Side-chain changes in a minibinder against an IS110 family transposase

A phenylalanine on a helix of the target, with an arginine beside it, marks one end of the binding site on this IS110 family transposase from Vibrionaceae. The binder is a 66-residue miniprotein. All structures and binding outcomes here are computed, and none has been measured.

Target sequence: MFKNPTIAIDLAKNSFQVCKMNRQGKIEYNRSINRKALIELLGKHEPVLVAMEACAGSHYWGRLARKHGHQVKVIQTRFVKGLQIKQKTDKNDANAIAIAAQLDQIQSCIVLTEEEQGLQSLHRVRSASRATNRFDEPN

Starting binder sequence: SSDEAAAKMVRVVGERAKKKMQEYRKSRGLSPNPEDEDDEEIKAEDAKMLRLIIMAVLIQYLQENQ

Computed backbone of the complex, before any changes:
């Protein structure tokens, strides 16, 4: 039994695969929804664990989920890819994120503030060889 | 029987985990066979990933058999 039900989101620009897994590990639903429906889901759903793969978009969705009282787990790409056991489909990718979210050995990436994300984007353009997700110049 | 079901689960999970570990190493440009690996940092990362893969395969196996 897992401690929390989980909503796993495979992020894209306009179409989001959402997999809800209950405390018993059963998939309650796994379907594609649009951006408006995702915003409404996060705003209306009771607090749960919201999981997603790390990407530029995960900072926005992580902040939004936290605003609505959800716990957030942002999972490094190497773990999501490493745990895609079945063939690569949207449903299987979202399920892989839900499963990875249950594994305590996988720590969440940091969700940046909007300001921090803007500063990180400037550093990425100026120094493509840097491999850090943290600001180098905290104020 | 529960003993036969448990034995099947161990065998299937083991086979799937081994296959996924080979695929994972190949995706990183490494030999599919973990025993070919001499780099101690890669060996340590492989061991961690294998444990995670085994747990993920087990969860998926249980989802299939609910």
């Amino acid at each position: 039994m897992f401690k929390n039900p989980t909503i796993a989101i495979d992020l894209a620009k306009n179409s989001f695969q959402v997999c809800k897994m209950n405390r018993q590990g059963k998939i309650e639903y796994n379907r594609s929804i649009n951006r408006k429906a995702l915003i409404e889901l996060l705003g209306k759903h009771e607090p749960v664990l919201v999981a997603m793969e790390a990407c530029a978009g995960s900072h926005y969705w992580g902040r939004l989920a936290r605003k609505h009282g959800h716990q957030v787990k942002v999972i490094q790409t190497r773990f999501v890819k490493g745990l895609q056991i079945k063939q690569k489909t949207d449903k299987n990718d979202a399920n892989a994120i839900a499963i990875a979210a249950q594994l305590d050995q996988i720590q969440s990436c940091i969700v940046l503030t909007e300001e921090e994300q803007g500063l990180q984007s400037l550093h990425r353009v100026r120094s493509a060889s840097r491999a850090t997700n943290r600001f180098d110049e905290p104020n | 029987s529960s003993d036969e079901a448990a034995a099947k689960m161990v065998r299937v999970v083991g086979e799937r985990a081994k296959k996924k570990m080979q695929e994972y190493r190949k995706s990183r440009g490494l030999s599919p066979n973990p025993e070919d690996e001499d780099d101690e940092e890669i060996k340590a990362e492989d061991a961690k990933m294998l444990r995670l893969i085994i747990m993920a395969v087990l969860i998926q196996y249980l989802q299939e058999n609910q």

The binder's second helix makes most of the starting contacts. Its Glu45 pairs with target Arg78, its Met49 and Leu52 lie against target Phe79, and its Gln63 and Glu64 make polar contacts farther along. Each step alters the parent, meaning the best design so far, and is compared with it.

With M49W and A56F, the modelled complex seems far more loosely bound. In the parent's second helix, Met49 rests on target Phe79 and Ala56 on target Leu83. The variant has no reliable pose, so its contacts are unknown. Both replacements add rigid rings that may crowd the interface, but their effects cannot be separated.

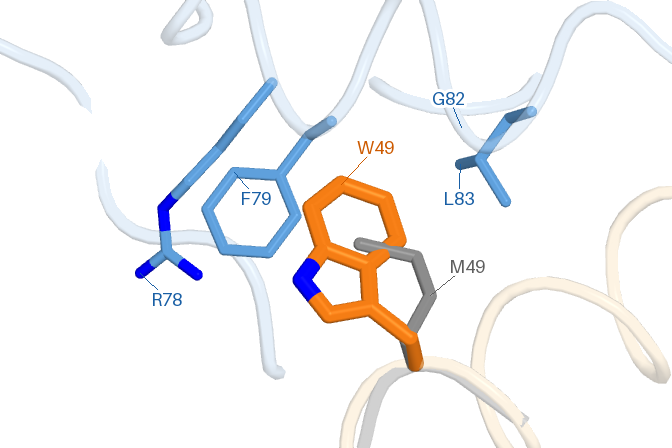
M49W overlaid on the parent's pose near target Arg78, Phe79, Gly82 and Leu83, with the old side chain gray, the new one orange and target residues blue. Throughout, dashed lines are the polar contacts of just the one model drawn; the description keeps to bonds found in a majority of the models.

For this binder, Q63P is predicted to hinder binding severely. Binder Gln63 hydrogen-bonds to the target's Gly25 backbone and Asn95, and lies against its Ile27. The variant cannot be placed with confidence. Proline lacks the side-chain amide for those bonds and may also distort the end of the second helix.

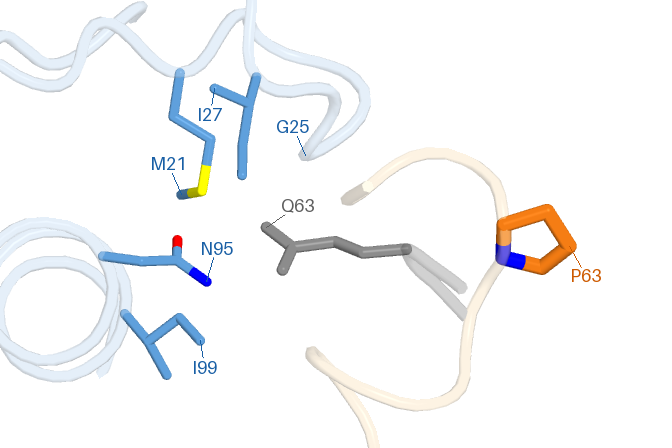
Q63P overlaid on the parent's pose near target Gly25, Ile27 and Asn95.

Under I59L, the computed affinity drops sharply. Binder Ile59, in the second helix, fits against target Phe2 and Ile99, whereas the leucine variant finds no dependable pose. The two side chains are equally large and nonpolar, so branching may matter, although the contacts do not explain so large a loss.

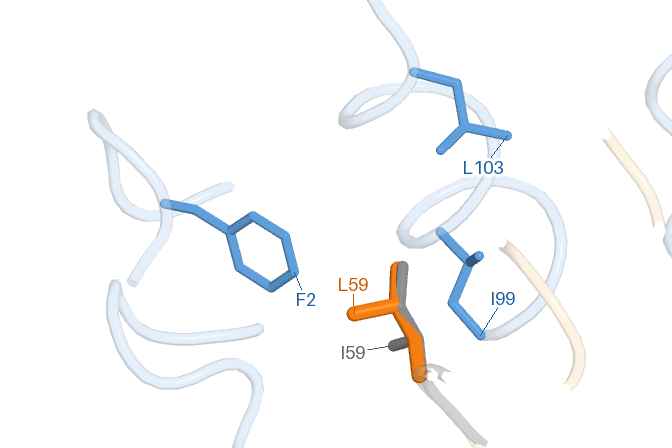
I59L overlaid on the parent's pose near target Phe2, Ile99 and Leu103.

The predicted result for K20T and I53Q is that binding improves. Lys20, in the binder's first helix, hydrogen-bonds to the backbone of target Lys81 and Gln84 and touches Gly82, Gln84 and Ile85; threonine retains only the Ile85 contact. In the second helix, Gln53 keeps isoleucine's contact with target Leu83 and adds a hydrogen bond to the Gly82 backbone. Binder Ala56 eases away from Leu83, and binder Glu64 stops packing against target Lys86 while keeping their salt bridge. Glutamine plausibly suits a spot where exposed backbone borders a nonpolar side chain, but neither change is tested alone. Both are carried forward.

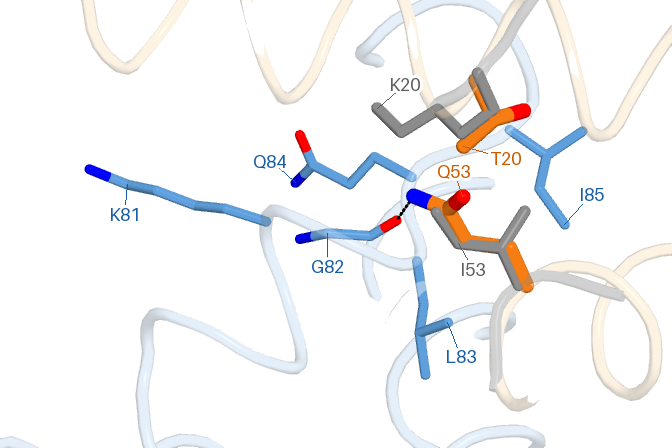
K20T and I53Q beside target Lys81, Gly82, Leu83, Gln84 and Ile85.

Carrying Q63Y, the modelled complex appears less stable than the parent. Tyrosine leans on target Gly25 and Lys26, giving up glutamine's hydrogen bonds and its Ile27 contact. Binder Ile59 also loses target Ile99, and binder Gln60 and Glu64 lose target Lys86. The ring probably cannot reproduce the amide's bridge between Gly25 and Asn95.

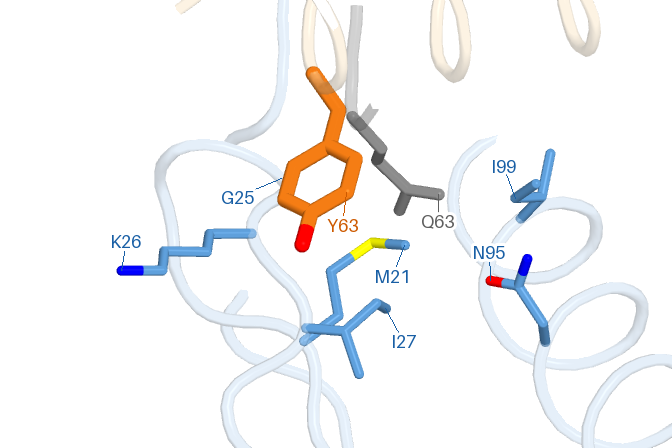
Q63Y near target Gly25, Lys26, Ile27 and Asn95.

For the binder carrying Y24F and Q53E, predicted association is strongly disfavored relative to the parent. Tyr24, in the first helix, covers target Gly82, whose backbone also bonds to binder Gln53. No trustworthy pose emerges. Phenylalanine removes a hydroxyl, while charged glutamate cannot donate a hydrogen bond to a backbone carbonyl; either could contribute.

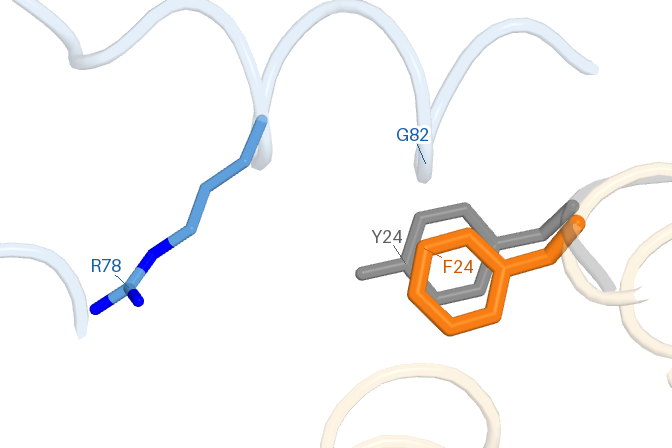
Y24F overlaid on the parent's pose near target Arg78 and Gly82.

With M49R and A56K, the predicted complex seems much more loosely bound. Binder Met49 now contacts target Phe79 and Gly82, and binder Ala56 only grazes target Leu83, Ile85 and Ile99. The variant's placement is uncertain. Long, positively charged side chains probably suit these largely nonpolar surroundings poorly, though the pair does not reveal which matters more.

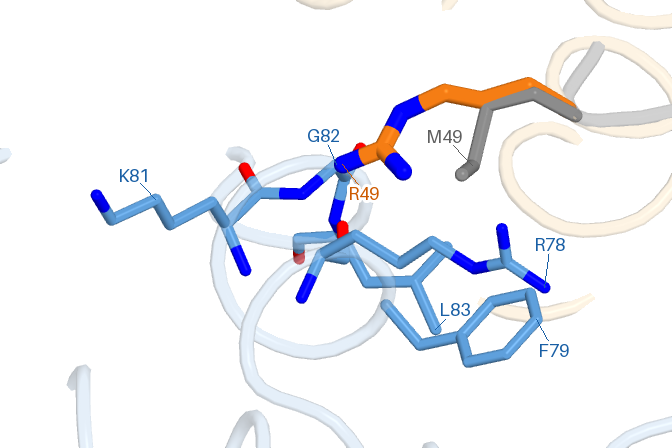
M49R overlaid on the parent's pose near target Arg78, Phe79, Lys81 and Gly82.

For this binder, T20I with A56L is expected to hinder binding greatly. Binder Thr20 touches target Ile85, and Ala56 sits just within reach of the same residue. The variant yields no reliable pose. Both replacements are nonpolar, so excess bulk is a possible cause. Every enlargement of Ala56 so far has fared badly, but always alongside another change.

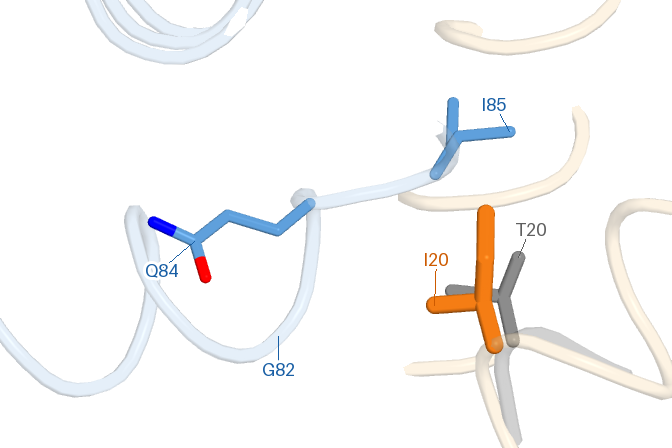
T20I overlaid on the parent's pose near target Gly82, Gln84 and Ile85.

Under L52Y and Q63L, the predicted affinity falls steeply. Binder Leu52 nestles among target Phe79, Leu103, Gln105 and Ile106, while Gln63 bridges target Gly25 and Asn95. The variant cannot be positioned reliably. Tyrosine may overfill the first site, and leucine's side chain cannot hydrogen-bond at the second, so both are plausible causes.

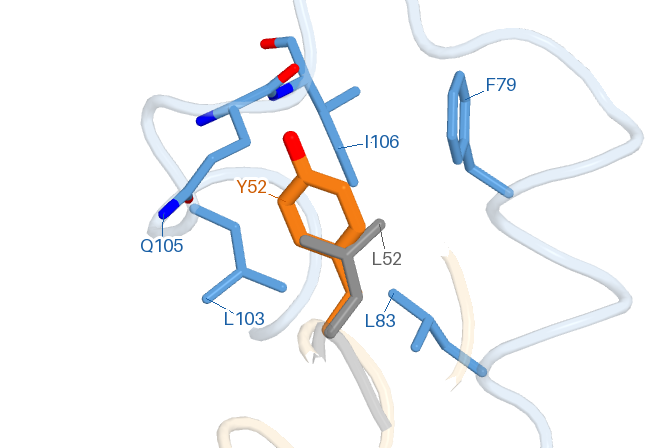
L52Y overlaid on the parent's pose near target Phe79, Leu103, Gln105 and Ile106.

For R16M, the prediction is that binding improves. Arg16, in the binder's first helix, has no consistent target contact, and methionine only brushes target Ile85. So light a touch explains little. Removing a positive charge near a lysine-bearing loop of the target may help, as may an effect on the binder's own fold. Met16 joins the parent.

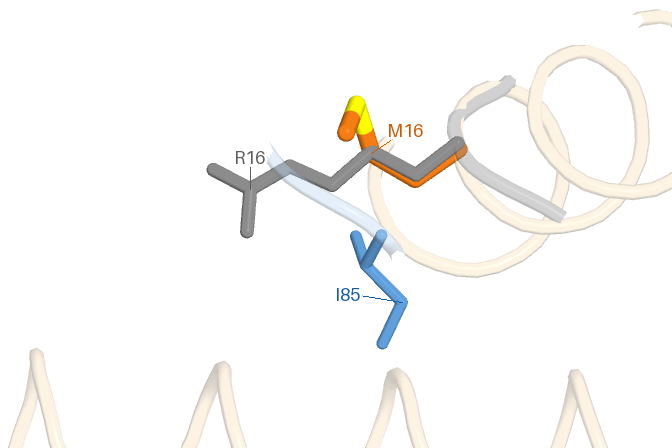
R16M beside target Ile85.

Carrying Y24W and Q53M, the computed complex appears less stable than the parent. Tryptophan covers target Gly82 as tyrosine does. Methionine touches target Gly82 and Leu83 but forfeits glutamine's backbone hydrogen bond, and binder Ala56 regains its packing on Leu83. The missing bond may outweigh the added nonpolar contact, although the larger ring could also be responsible.

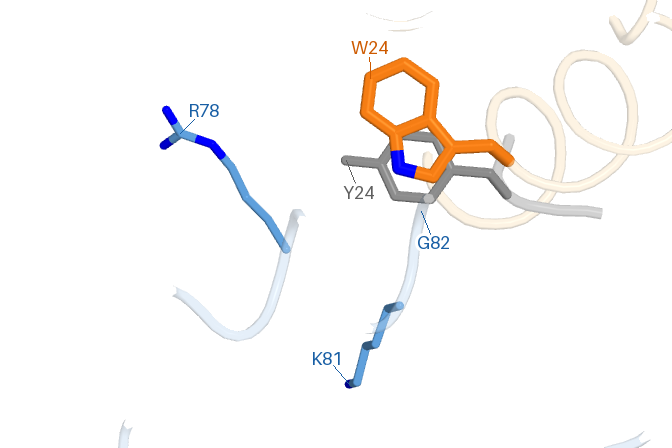
Y24W near target Arg78, Lys81 and Gly82.

For the binder carrying E64D, predicted association is about on par with the parent. The shorter acid, late in the second helix, preserves the salt bridge to target Lys86, suggesting that either length serves. Binder Gln60 gains a hydrogen bond to target Asn95 and a contact with Ile99, and binder Gln66 touches target Lys26, without evident benefit. The parent keeps Glu64.

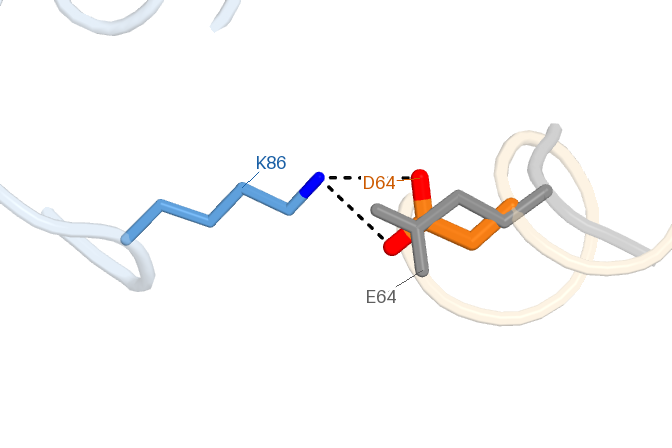
E64D beside target Lys86.

With V57A, the modelled complex seems more loosely bound. Val57, in the binder's second helix, presses against target Ile85, which alanine scarcely reaches. Binder Met16 settles onto Ile85 and binder Gln60 onto target Ile99, but these contacts apparently do not make up for the missing branched side chain.

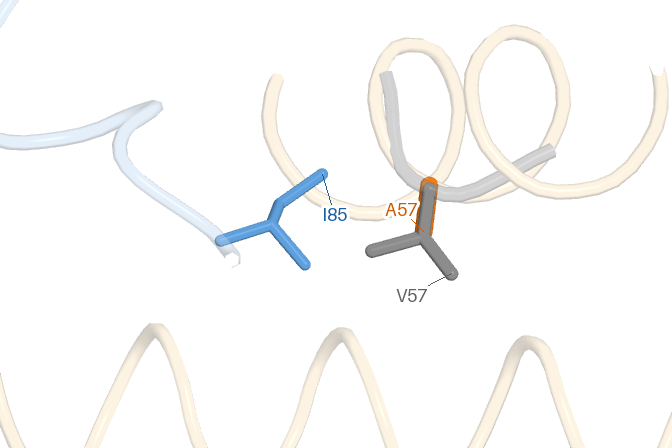
V57A beside target Ile85.

For this binder, E23N is predicted to be roughly binding-neutral. Position 23 lies in the first helix, and neither glutamate nor asparagine makes a lasting target contact there, consistent with the small effect of removing the charge. The parent is unchanged.

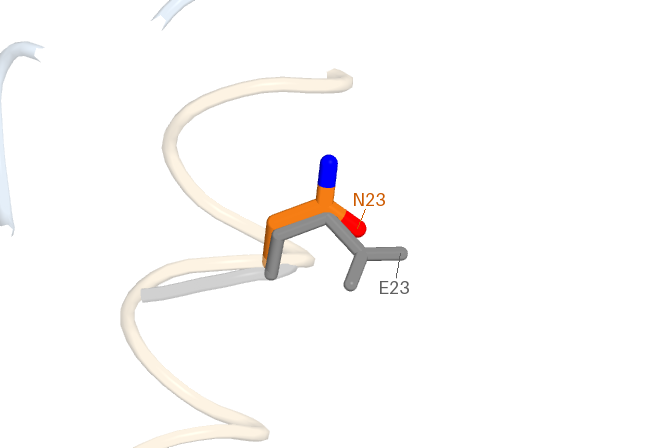
E23N, with no target residue close enough to be drawn.

Under M49F, the computed affinity declines sharply. Methionine's contacts with target Phe79 and Gly82 give way to a complex with no dependable pose. This change isolates binder position 49 and shows that nonpolar character is not sufficient. Together with the tryptophan and arginine variants, it suggests a need for a slender, flexible, uncharged side chain.

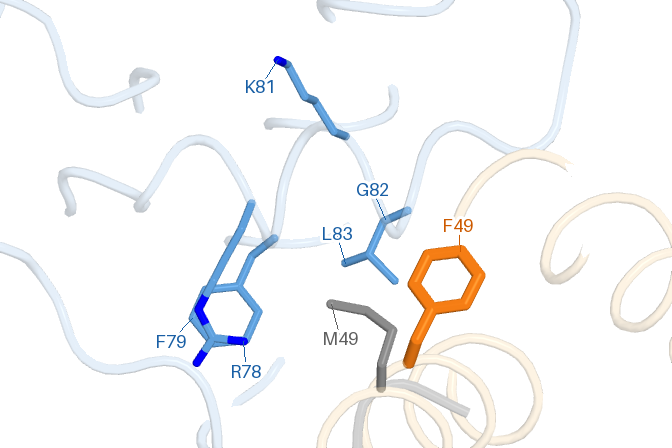
M49F overlaid on the parent's pose near target Arg78, Phe79, Gly82 and Leu83.

For E23N together with E64D, the predicted outcome is that binding improves. Binder Asn23 still makes no lasting target contact, Asp64 holds the salt bridge to target Lys86, and Gln60 gains its hydrogen bond to target Asn95 and contact with Ile99. Each change alone is about neutral, and the Gln60 contacts also appear with E64D alone, so the contacts do not explain the gain. Both changes are retained.

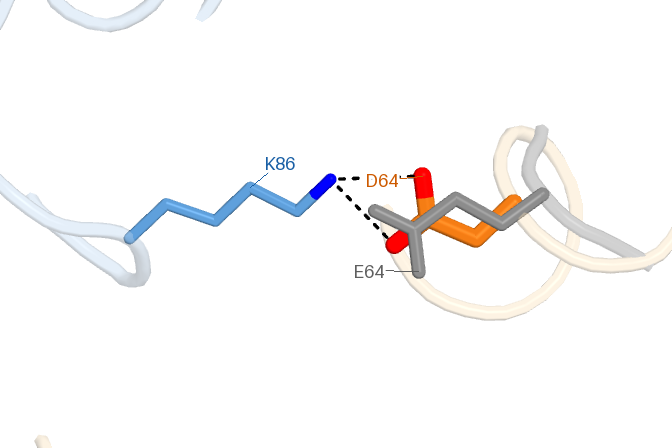
E64D beside target Lys86, in the variant that also carries E23N.

The best design overall carries R16M, K20T, E23N, I53Q and E64D. It has a confidently modelled interface and is predicted to bind far better than the starting binder.

Final binder sequence: SSDEAAAKMVRVVGEMAKKTMQNYRKSRGLSPNPEDEDDEEIKAEDAKMLRLQIMAVLIQYLQDNQ

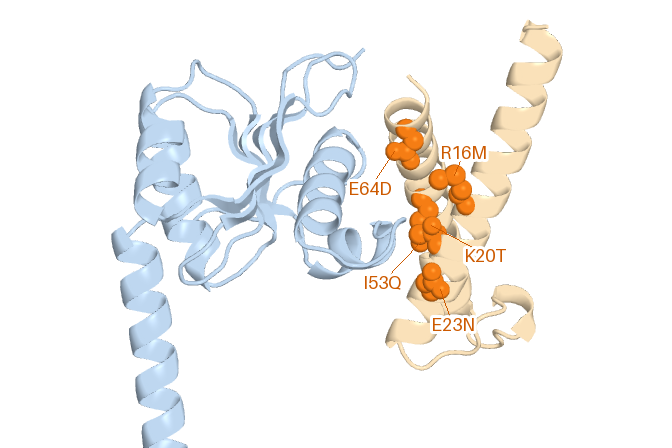
The final complex, with the target pale blue, the binder pale orange and side chains that differ from the start as orange spheres.

For this target, the predictions favor a helix with closely fitted nonpolar side chains: binder Met49 against target Phe79 and Gly82, Leu52 among Phe79, Leu103 and Ile106, Val57 against Ile85, and Ile59 against Phe2 and Ile99. A small residue at binder position 56 appears prudent, though the evidence comes only from paired changes. From the first helix, the favored design places Thr20 and, more lightly, Met16 by target Ile85, with Tyr24 over Gly82.

The favored polar contacts come from amides and acids. Binder Gln53 bonds to the target's Gly82 backbone, Gln60 to Asn95, and Gln63 to both the Gly25 backbone and Asn95. Acids at binder positions 45 and 64 meet target Arg78 and Lys86, although position 45 is never varied. The predictions argue against an aromatic ring at 49, alanine at 57, leucine at 59 and loss of the amide at 63. Less directly, they discourage positive charge at 49 or 56, extra bulk at 52 or 56, and removal of the hydrogen-bond donor at 53.